Designing a minibinder for an AsnC-type HTH protein

How does a small protein grip a surface that mixes greasy side chains, strand backbone and scattered charges? The greasy parts favor burial, but every polar group stripped of water needs a new partner. That is the problem this site on an HTH asnC-type domain-containing protein poses to a 68-residue minibinder.

Target sequence: MATGTDLDRTDFAILRLLTKDAWLSNKQIAAAVGLAPSSCHERVKSLRARGVLLGAHAEVNLEAVGFALEAVLFVQLGKLEVGVVDDFVGSTATLPEVRHVFLVAGRSDLIVDVVVRDMQHLKAIISEHFNRHDVVLRVETSVVFDSRRQHVMPSP

Starting binder: SELEEYRRRFERVVERARKAYEKKLAEGGLSEEEVEEAREDFEEFVRMARAQLEHYERTGEPKPLFIQ

Predicted structure:
Amino acid sequence: MATGTDLDRTDFAILRLLTKDAWLSNKQIAAAVGLAPSSCHERVKSLRARGVLLGAHAEVNLEAVGFALEAVLFVQLGKLEVGVVDDFVGSTATLPEVRHVFLVAGRSDLIVDVVVRDMQHLKAIISEHFNRHDVVLRVETSVVFDSRRQHVMPSP
Amino acid sequence: SELEEYRRRFERVVERARKAYEKKLAEGGLSEEEVEEAREDFEEFVRMARAQLEHYERTGEPKPLFIQ
């Protein structure tokens, strides 16, 4: 009996391997989880088709390529239509400098993680994207002193 | 202590920015005005980061308290 949402132990093992190292070949994955290569390939294909495995991306040392400044923007939005706010969040998430956008409850409405070359670049992002938009009431900026990111699946 | 660790992180981020600034100057090709702009940019960054450290020293909070 096939269910499109049920994952078995082998599926989770594949996902854990790929979240830690997307460079692994199909052969390497298959060996690690005890499958024939063709069976592993079909499992990965199924995980992608079901929307469970969304993709793989290189992780780049952005400081090494000239992006020396990371900041968190705390953005207060006005009382505007939900559609306007949703559109702004979406457009913010498409900016190349933006690493993550959080729509939250609290003193700020958005928390936006950005990586830029320098203060001039940061000011340009704030002025051209945030301050230009009527939905934005205020932007407060905090320099990121340290950042840690984990690439493992959560455990129960 | 946590404050000492936070100060150390501040020092590291400023040093990272200083190295990027110095590299930009060493690569050359900047006008006199562009050199001045790069210096002002770096100094503004240090002022911002220091204000953030001073807030932490005063309140124990890692970011400025926003007050209307």

All the structures and effects on binding here come from computer prediction, with no laboratory measurement behind them.

The binder has two helices and a tail. At the start, its first helix lies against target F145, its second covers target M119, V143 and F145, and its tail touches target R138. Each step makes changes to the parent, the best binder so far.

1. Take R9G in the first helix, with P64K and L65F in the tail. R9 rests on target F145 and forms a salt bridge with D146, near the like charge of R148. P64 grazes target R107, E140 and S142, and L65 has no steady partner. Are these changes bad news for binding? Result: No, good news: predicted binding rises, and this becomes the parent. G9 gives up the salt bridge, but K64 lies against target F74 and E140, and F65 makes a backbone-to-backbone hydrogen bond with target T141. Binder R16 and M48 also reach target A68 and T141, respectively. Seating the tail along the target's strand may explain the gain, though no single change can take the credit.

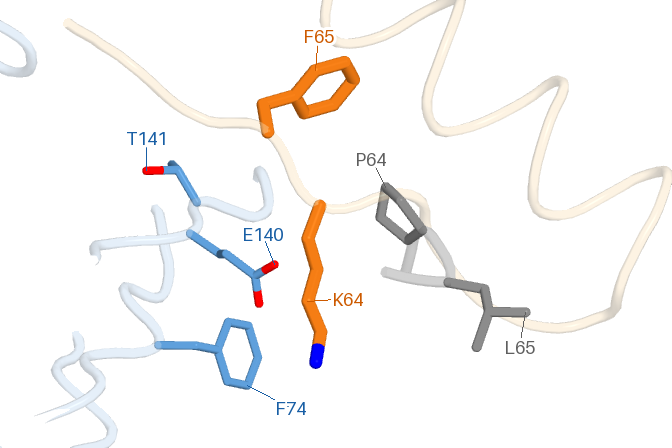
P64K and L65F near target F74, E140 and T141, with the old binder laid onto the new pose, old side chains gray, new ones orange and target residues blue. These views use one predicted model apiece and draw its polar contacts as dashes; the text goes by what most predictions agree on, which may be fewer bonds.

2. A49, in the second helix, touches target F145, while I67, in the tail, meets target K123, I126 and T141. Judge the variant with A49S and I67L: does binding drop? Result: No, it is predicted to climb, and both changes are kept. S49 still touches F145. L67 keeps I126 and T141 and trades K123 for target M119 and L122, while binder M48 leaves T141. Leucine's shape may fit this hydrophobic patch better, though this step cannot separate the two changes.

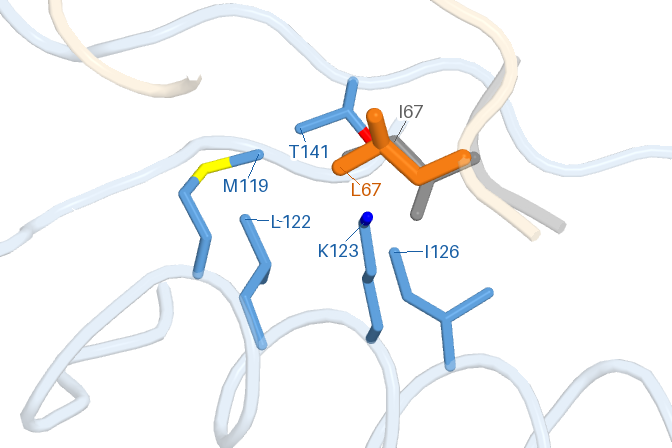
I67L among target M119, L122, K123, I126 and T141.

3. P62, in the tail, has no lasting contact with the target. Does P62L leave binding intact? Result: Yes, and it improves predicted binding, giving a new parent. L62 settles against target F74 and S142. Binder M48 regains target T141, and binder L53 meets target F145 as S49 eases away. Leucine probably helps by covering an aromatic ring, and removing proline may also free the backbone.

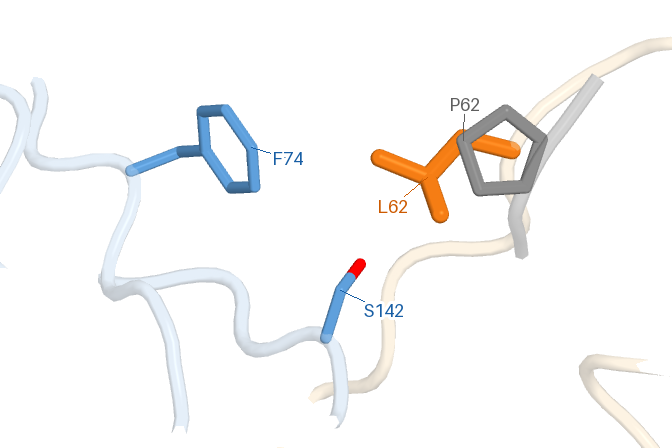
P62L beside target F74 and S142.

4. Now consider D41L with Q68N. D41, in the second helix, sits against target D118 and M119 and hydrogen-bonds to the backbone of M119 and Q120. Q68 only brushes target K123. Could this pair weaken the interaction? Result: Yes, it is predicted to weaken it greatly, so the parent stays. L41 touches M119 and Q120 without hydrogen bonds, N68 still brushes K123, and binder S49 returns to target F145. Covering backbone polar groups with a side chain that cannot bond to them is a likely cost.

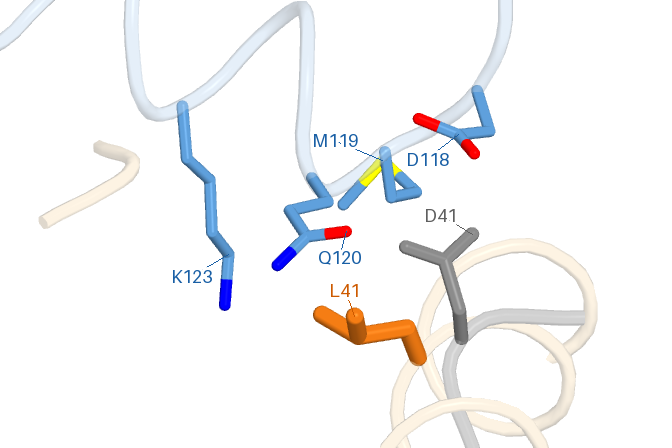
D41L with target D118, M119, Q120 and K123.

5. Y6 now only skims target F145, and K63 has a backbone hydrogen bond with target S142. Do Y6R and K63E compromise binding relative to the parent? Result: Yes, they compromise modelled binding and are dropped. R6 skims the same ring and E63 keeps the same bond, so the contacts do not explain the loss.

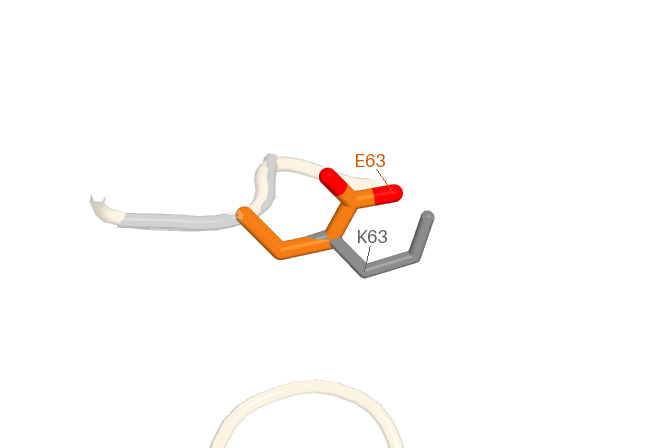
K63E, with no target residue near enough to be drawn.

6. Return to binder D41, bonded to the backbone of target M119 and Q120 beside the like charge of target D118. Which direction does binding move with D41L alone? Result: Downward in the prediction, and the parent stands. L41 again touches both residues without bonding. Binder E37 gains a hydrogen bond to Q120, but binder K24 loses its salt bridge with D118. M119 and Q120 begin a helix, where exposed backbone NH groups typically welcome a carboxylate, and that probably outweighs the nearby repulsion. The larger loss in step 4 hints that Q68N added a cost, though its contacts do not show one.

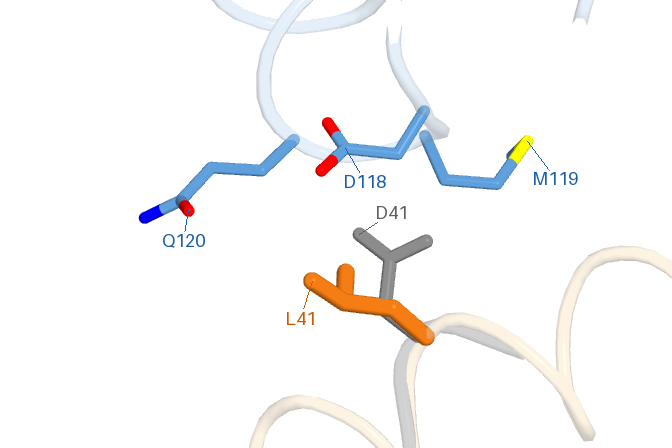
D41L against target D118, M119 and Q120.

7. The first helix receives Y6E, F10Y, R12K and K19R. Y6 skims target F145, F10 rests on it, R12 pairs with target D146, and K19 has no regular partner. Is this set bad news for binding? Result: No, good news: computed binding rises, and all four carry forward. E6, Y10 and K12 preserve the old contacts, while R19 adds a salt bridge with target E63. Arginine's longer reach offers a plausible explanation, but its contribution is not isolated.

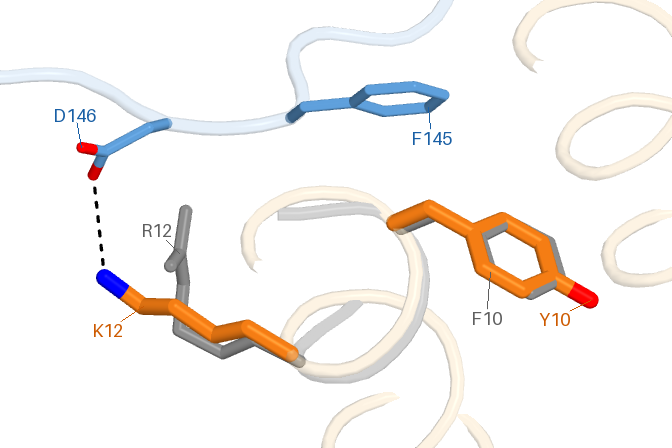
R12K and F10Y beside target F145 and D146.

8. M48, in the second helix, nestles among target M119, T141 and V143, while Q68 grazes target K123. Judge the variant with M48Y and Q68W: does binding drop? Result: Yes, predicted binding drops, and neither is kept. Y48 holds only M119, and W68 makes glancing contact with target K123 and N131. A rigid ring may be unable to follow a surface that flexible methionine fits, although the tryptophan could share the blame.

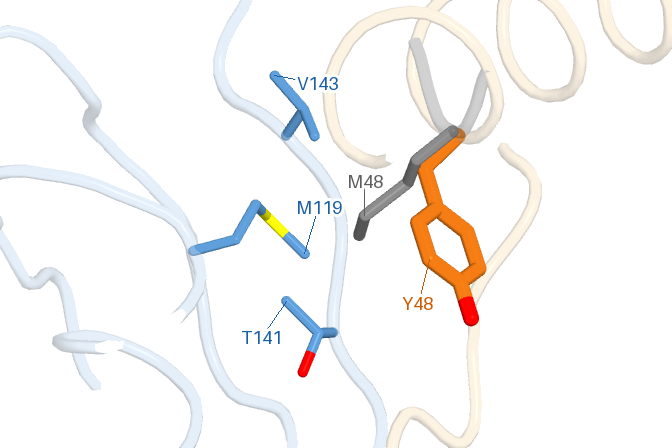
M48Y with target M119, T141 and V143.

9. Q52, in the second helix, lies against target S142, V143 and F145 and hydrogen-bonds to the backbone of V143. Does Q52V leave binding intact? Result: No, it severely impairs predicted binding, and Q52 stays. V52 still touches V143 and F145, but the S142 contact and the hydrogen bond are gone. Glutamine seems to supply both the length to reach the strand and an amide to satisfy its backbone, and valine has neither.

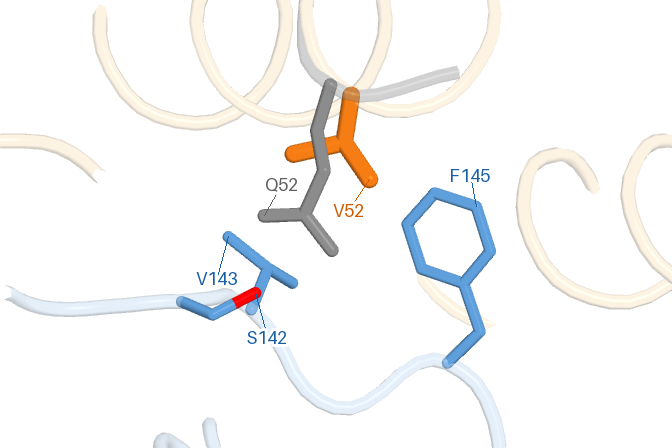
Q52V facing target S142, V143 and F145.

10. In the tail, K64 lies on target F74 and E140, and L67 on target M119, L122, I126 and T141. Could K64F with L67N weaken the interaction? Result: Yes, it is expected to weaken it sharply, so the parent remains. F64 keeps the same neighbors. N67 touches I126 and hydrogen-bonds to T141 but leaves M119 and L122. Binder L62 loses target F74 and S142, and binder M48 loses T141, although Q52 gains a bond to S142. The new hydrogen bonds apparently cannot repay the lost hydrophobic contact, and either change may contribute.

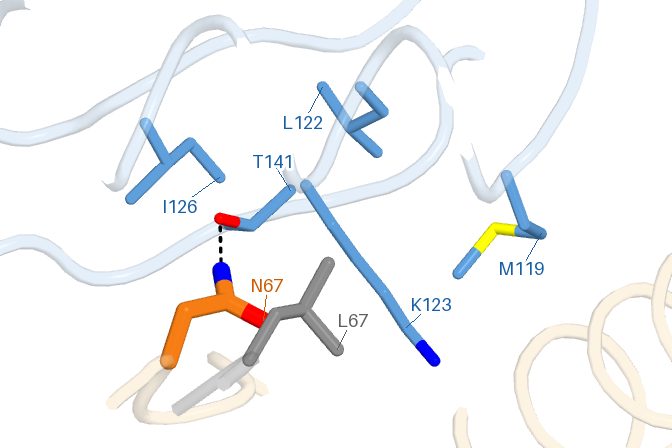
L67N among target M119, L122, K123, I126 and T141.

11. E44, in the second helix, leans on target M119 and forms a salt bridge with target K123. Does E44R compromise binding relative to the parent? Result: Yes, the prediction is weaker binding, and E44 is retained. R44 finds no stable contact with the target. Its positive charge probably turns it away from K123, sacrificing the M119 contact too.

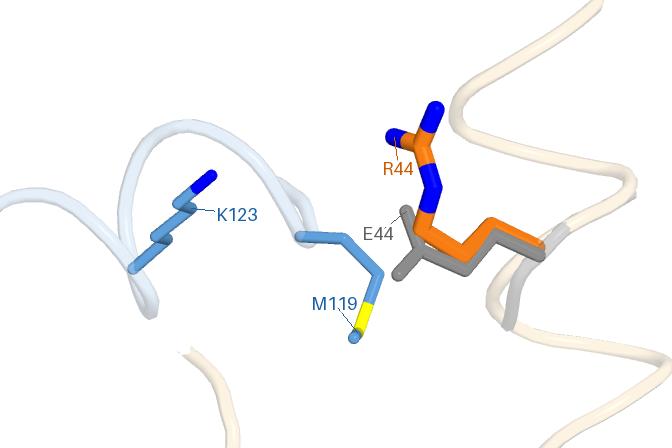
E44R near target M119 and K123.

12. Binder K64 runs alongside target F74 and E140. Which direction does binding move with K64Y? Result: Downward, as modelled, so K64 stays. Y64 keeps both neighbors and also touches and hydrogen-bonds to target R107, so the contacts alone do not account for the decline. Perhaps lysine's positive charge is useful beside E140. Notice that added contacts need not make a better design.

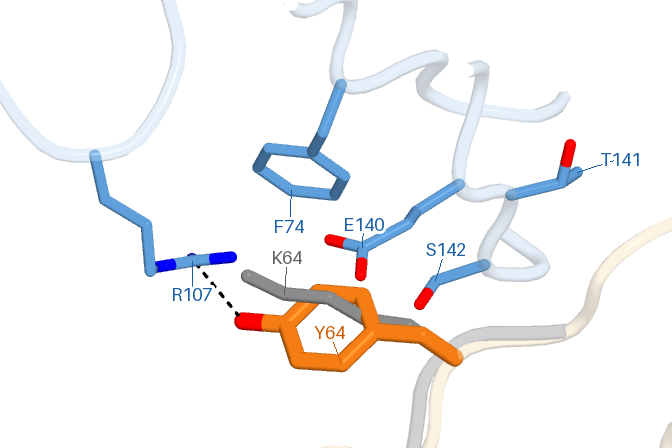
K64Y with target F74, R107, E140, T141 and S142.

13. Binder S49 now only grazes target V143 and F145. Is S49A, which restores the starting residue, bad news for binding? Result: No, it is neutral news: predicted binding is about the same, and the parent keeps S49. A49 grazes the same pair, so either small residue seems to serve. This suggests that I67L drove the gain in step 2, although the binder has changed since then.

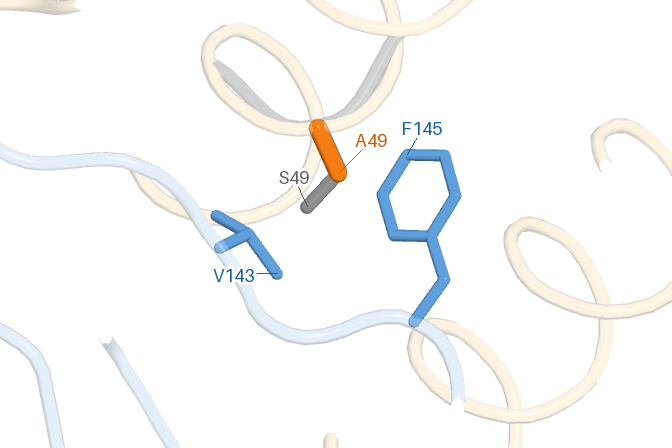
S49A beside target V143 and F145.

14. E6 skims target F145 and Y10 rests on it, L62 covers target F74 and S142, and Q68 brushes target K123. Judge the variant with E6D, Y10E, L62R and Q68M: does binding drop? Result: Yes, computed binding drops steeply, and the set is discarded. D6 and E10 keep their predecessors' contacts, R62 has no steady partner, and M68 lightly touches target S127 and N131. Losing leucine's cover on F74 and pressing a carboxylate against F145 are both plausible costs, which this step cannot separate.

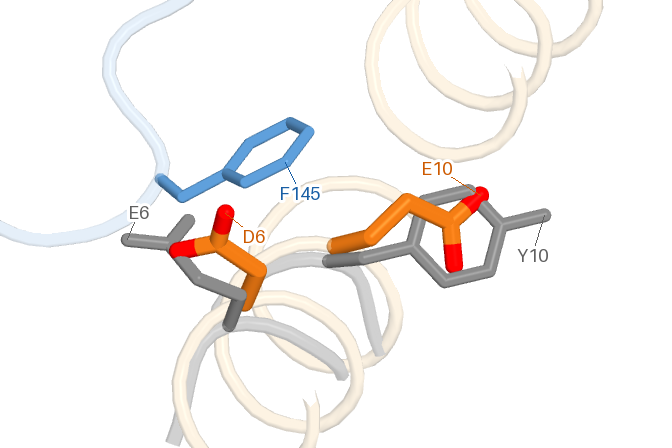
Y10E and E6D near target F145.

15. D41 bonds to the backbone of target M119 and Q120, while F66, in the tail, lies against target R138 and E140. Do D41N and F66P leave binding intact? Result: No, they impair predicted binding, and the parent is unchanged. N41 touches target D118 and Q120 but bonds only to the Q120 backbone, and binder K24 loses its bridge to D118. P66 merely brushes target V139. A neutral amide may suit the helix end less well than a carboxylate, and losing the aromatic ring may cost something too.

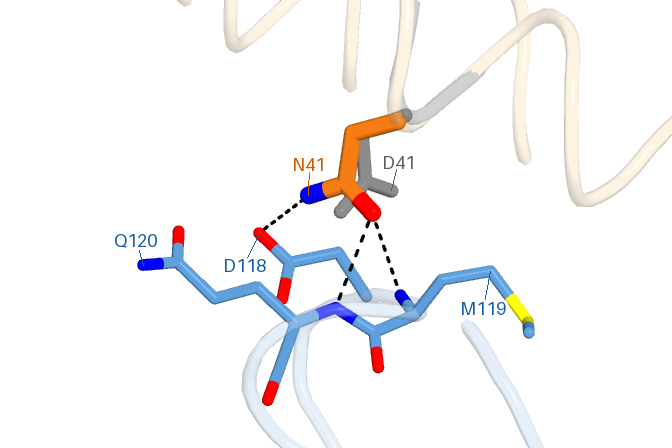
D41N with target D118, M119 and Q120.

16. V13, in the first helix, sits on target F145, and D41 holds the backbone of target M119 and Q120. Could V13S with D41S weaken the interaction? Result: Yes, it is predicted to weaken it, and neither is adopted. S13 still touches F145, while S41 bonds only to the M119 backbone. Binder R16 trades target A68 for a hydrogen bond to the F145 backbone, and binder K12 comes near the like charge of target R148. Serine may be an incomplete substitute at both positions, though the shares are unknown.

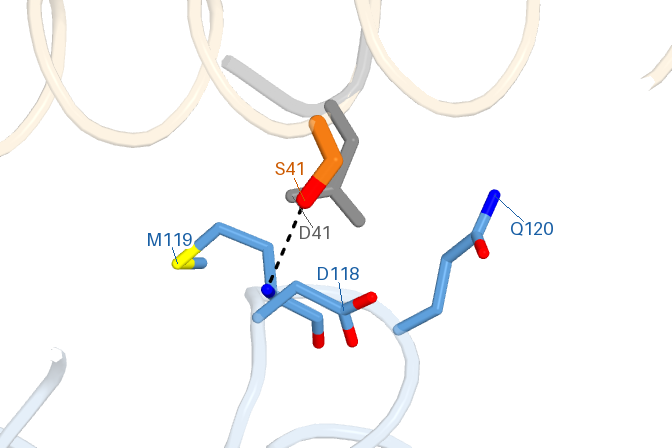
D41S with target D118, M119 and Q120.

The best design overall is the parent made in step 7, predicted to bind far better than the start. It carries Y6E, R9G, F10Y, R12K, K19R, A49S, P62L, P64K, L65F and I67L.

Final binder: SELEEERRGYEKVVERARRAYEKKLAEGGLSEEEVEEAREDFEEFVRMSRAQLEHYERTGELKKFFLQ

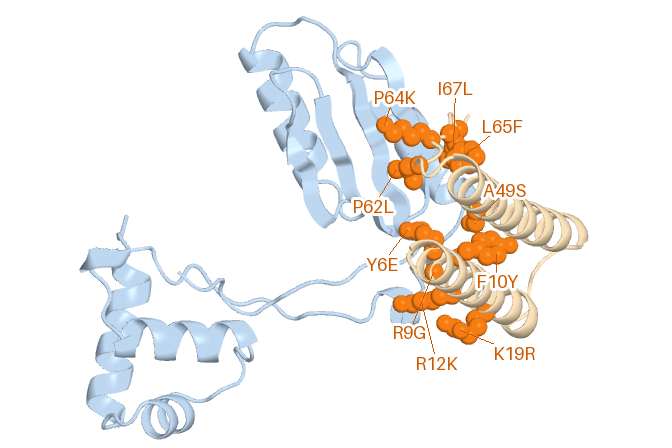
The whole final complex, with the target pale blue, the binder pale orange and side chains that differ from the start as orange spheres.

So what does this target want from a binder? The predictions favor hydrophobic cover together with partners for its exposed backbone. In the binder's second helix, that means aspartate at 41 for the backbone of target M119 and Q120, glutamine at 52 for the backbone of target V143, and glutamate at 44 facing target K123. Each is supported by a change made alone. Between them, binder F45 and flexible M48 cover target M119 and V143, while position 49 accepts alanine or serine.

The predictions also favor a tail that follows the target's strand, with backbone hydrogen bonds at binder positions 63 and 65. They prefer leucine at 62 against target F74, lysine at 64 beside target E140 and, on evidence from combined changes, leucine at 67 in the hydrophobic patch and phenylalanine at 66. In the first helix, also judged only from combined changes, the favored design sets an aromatic residue at 10 and valine at 13 on target F145, with positive side chains facing target E63, D118 and D146.

What the predictions disfavor is swapping a backbone-bonding side chain for a purely greasy one, or placing a positive charge opposite target K123. Designs with aromatic rings at binder 48 or 64, or with polar residues replacing the leucines at 62 or 67, are also predicted to bind worse.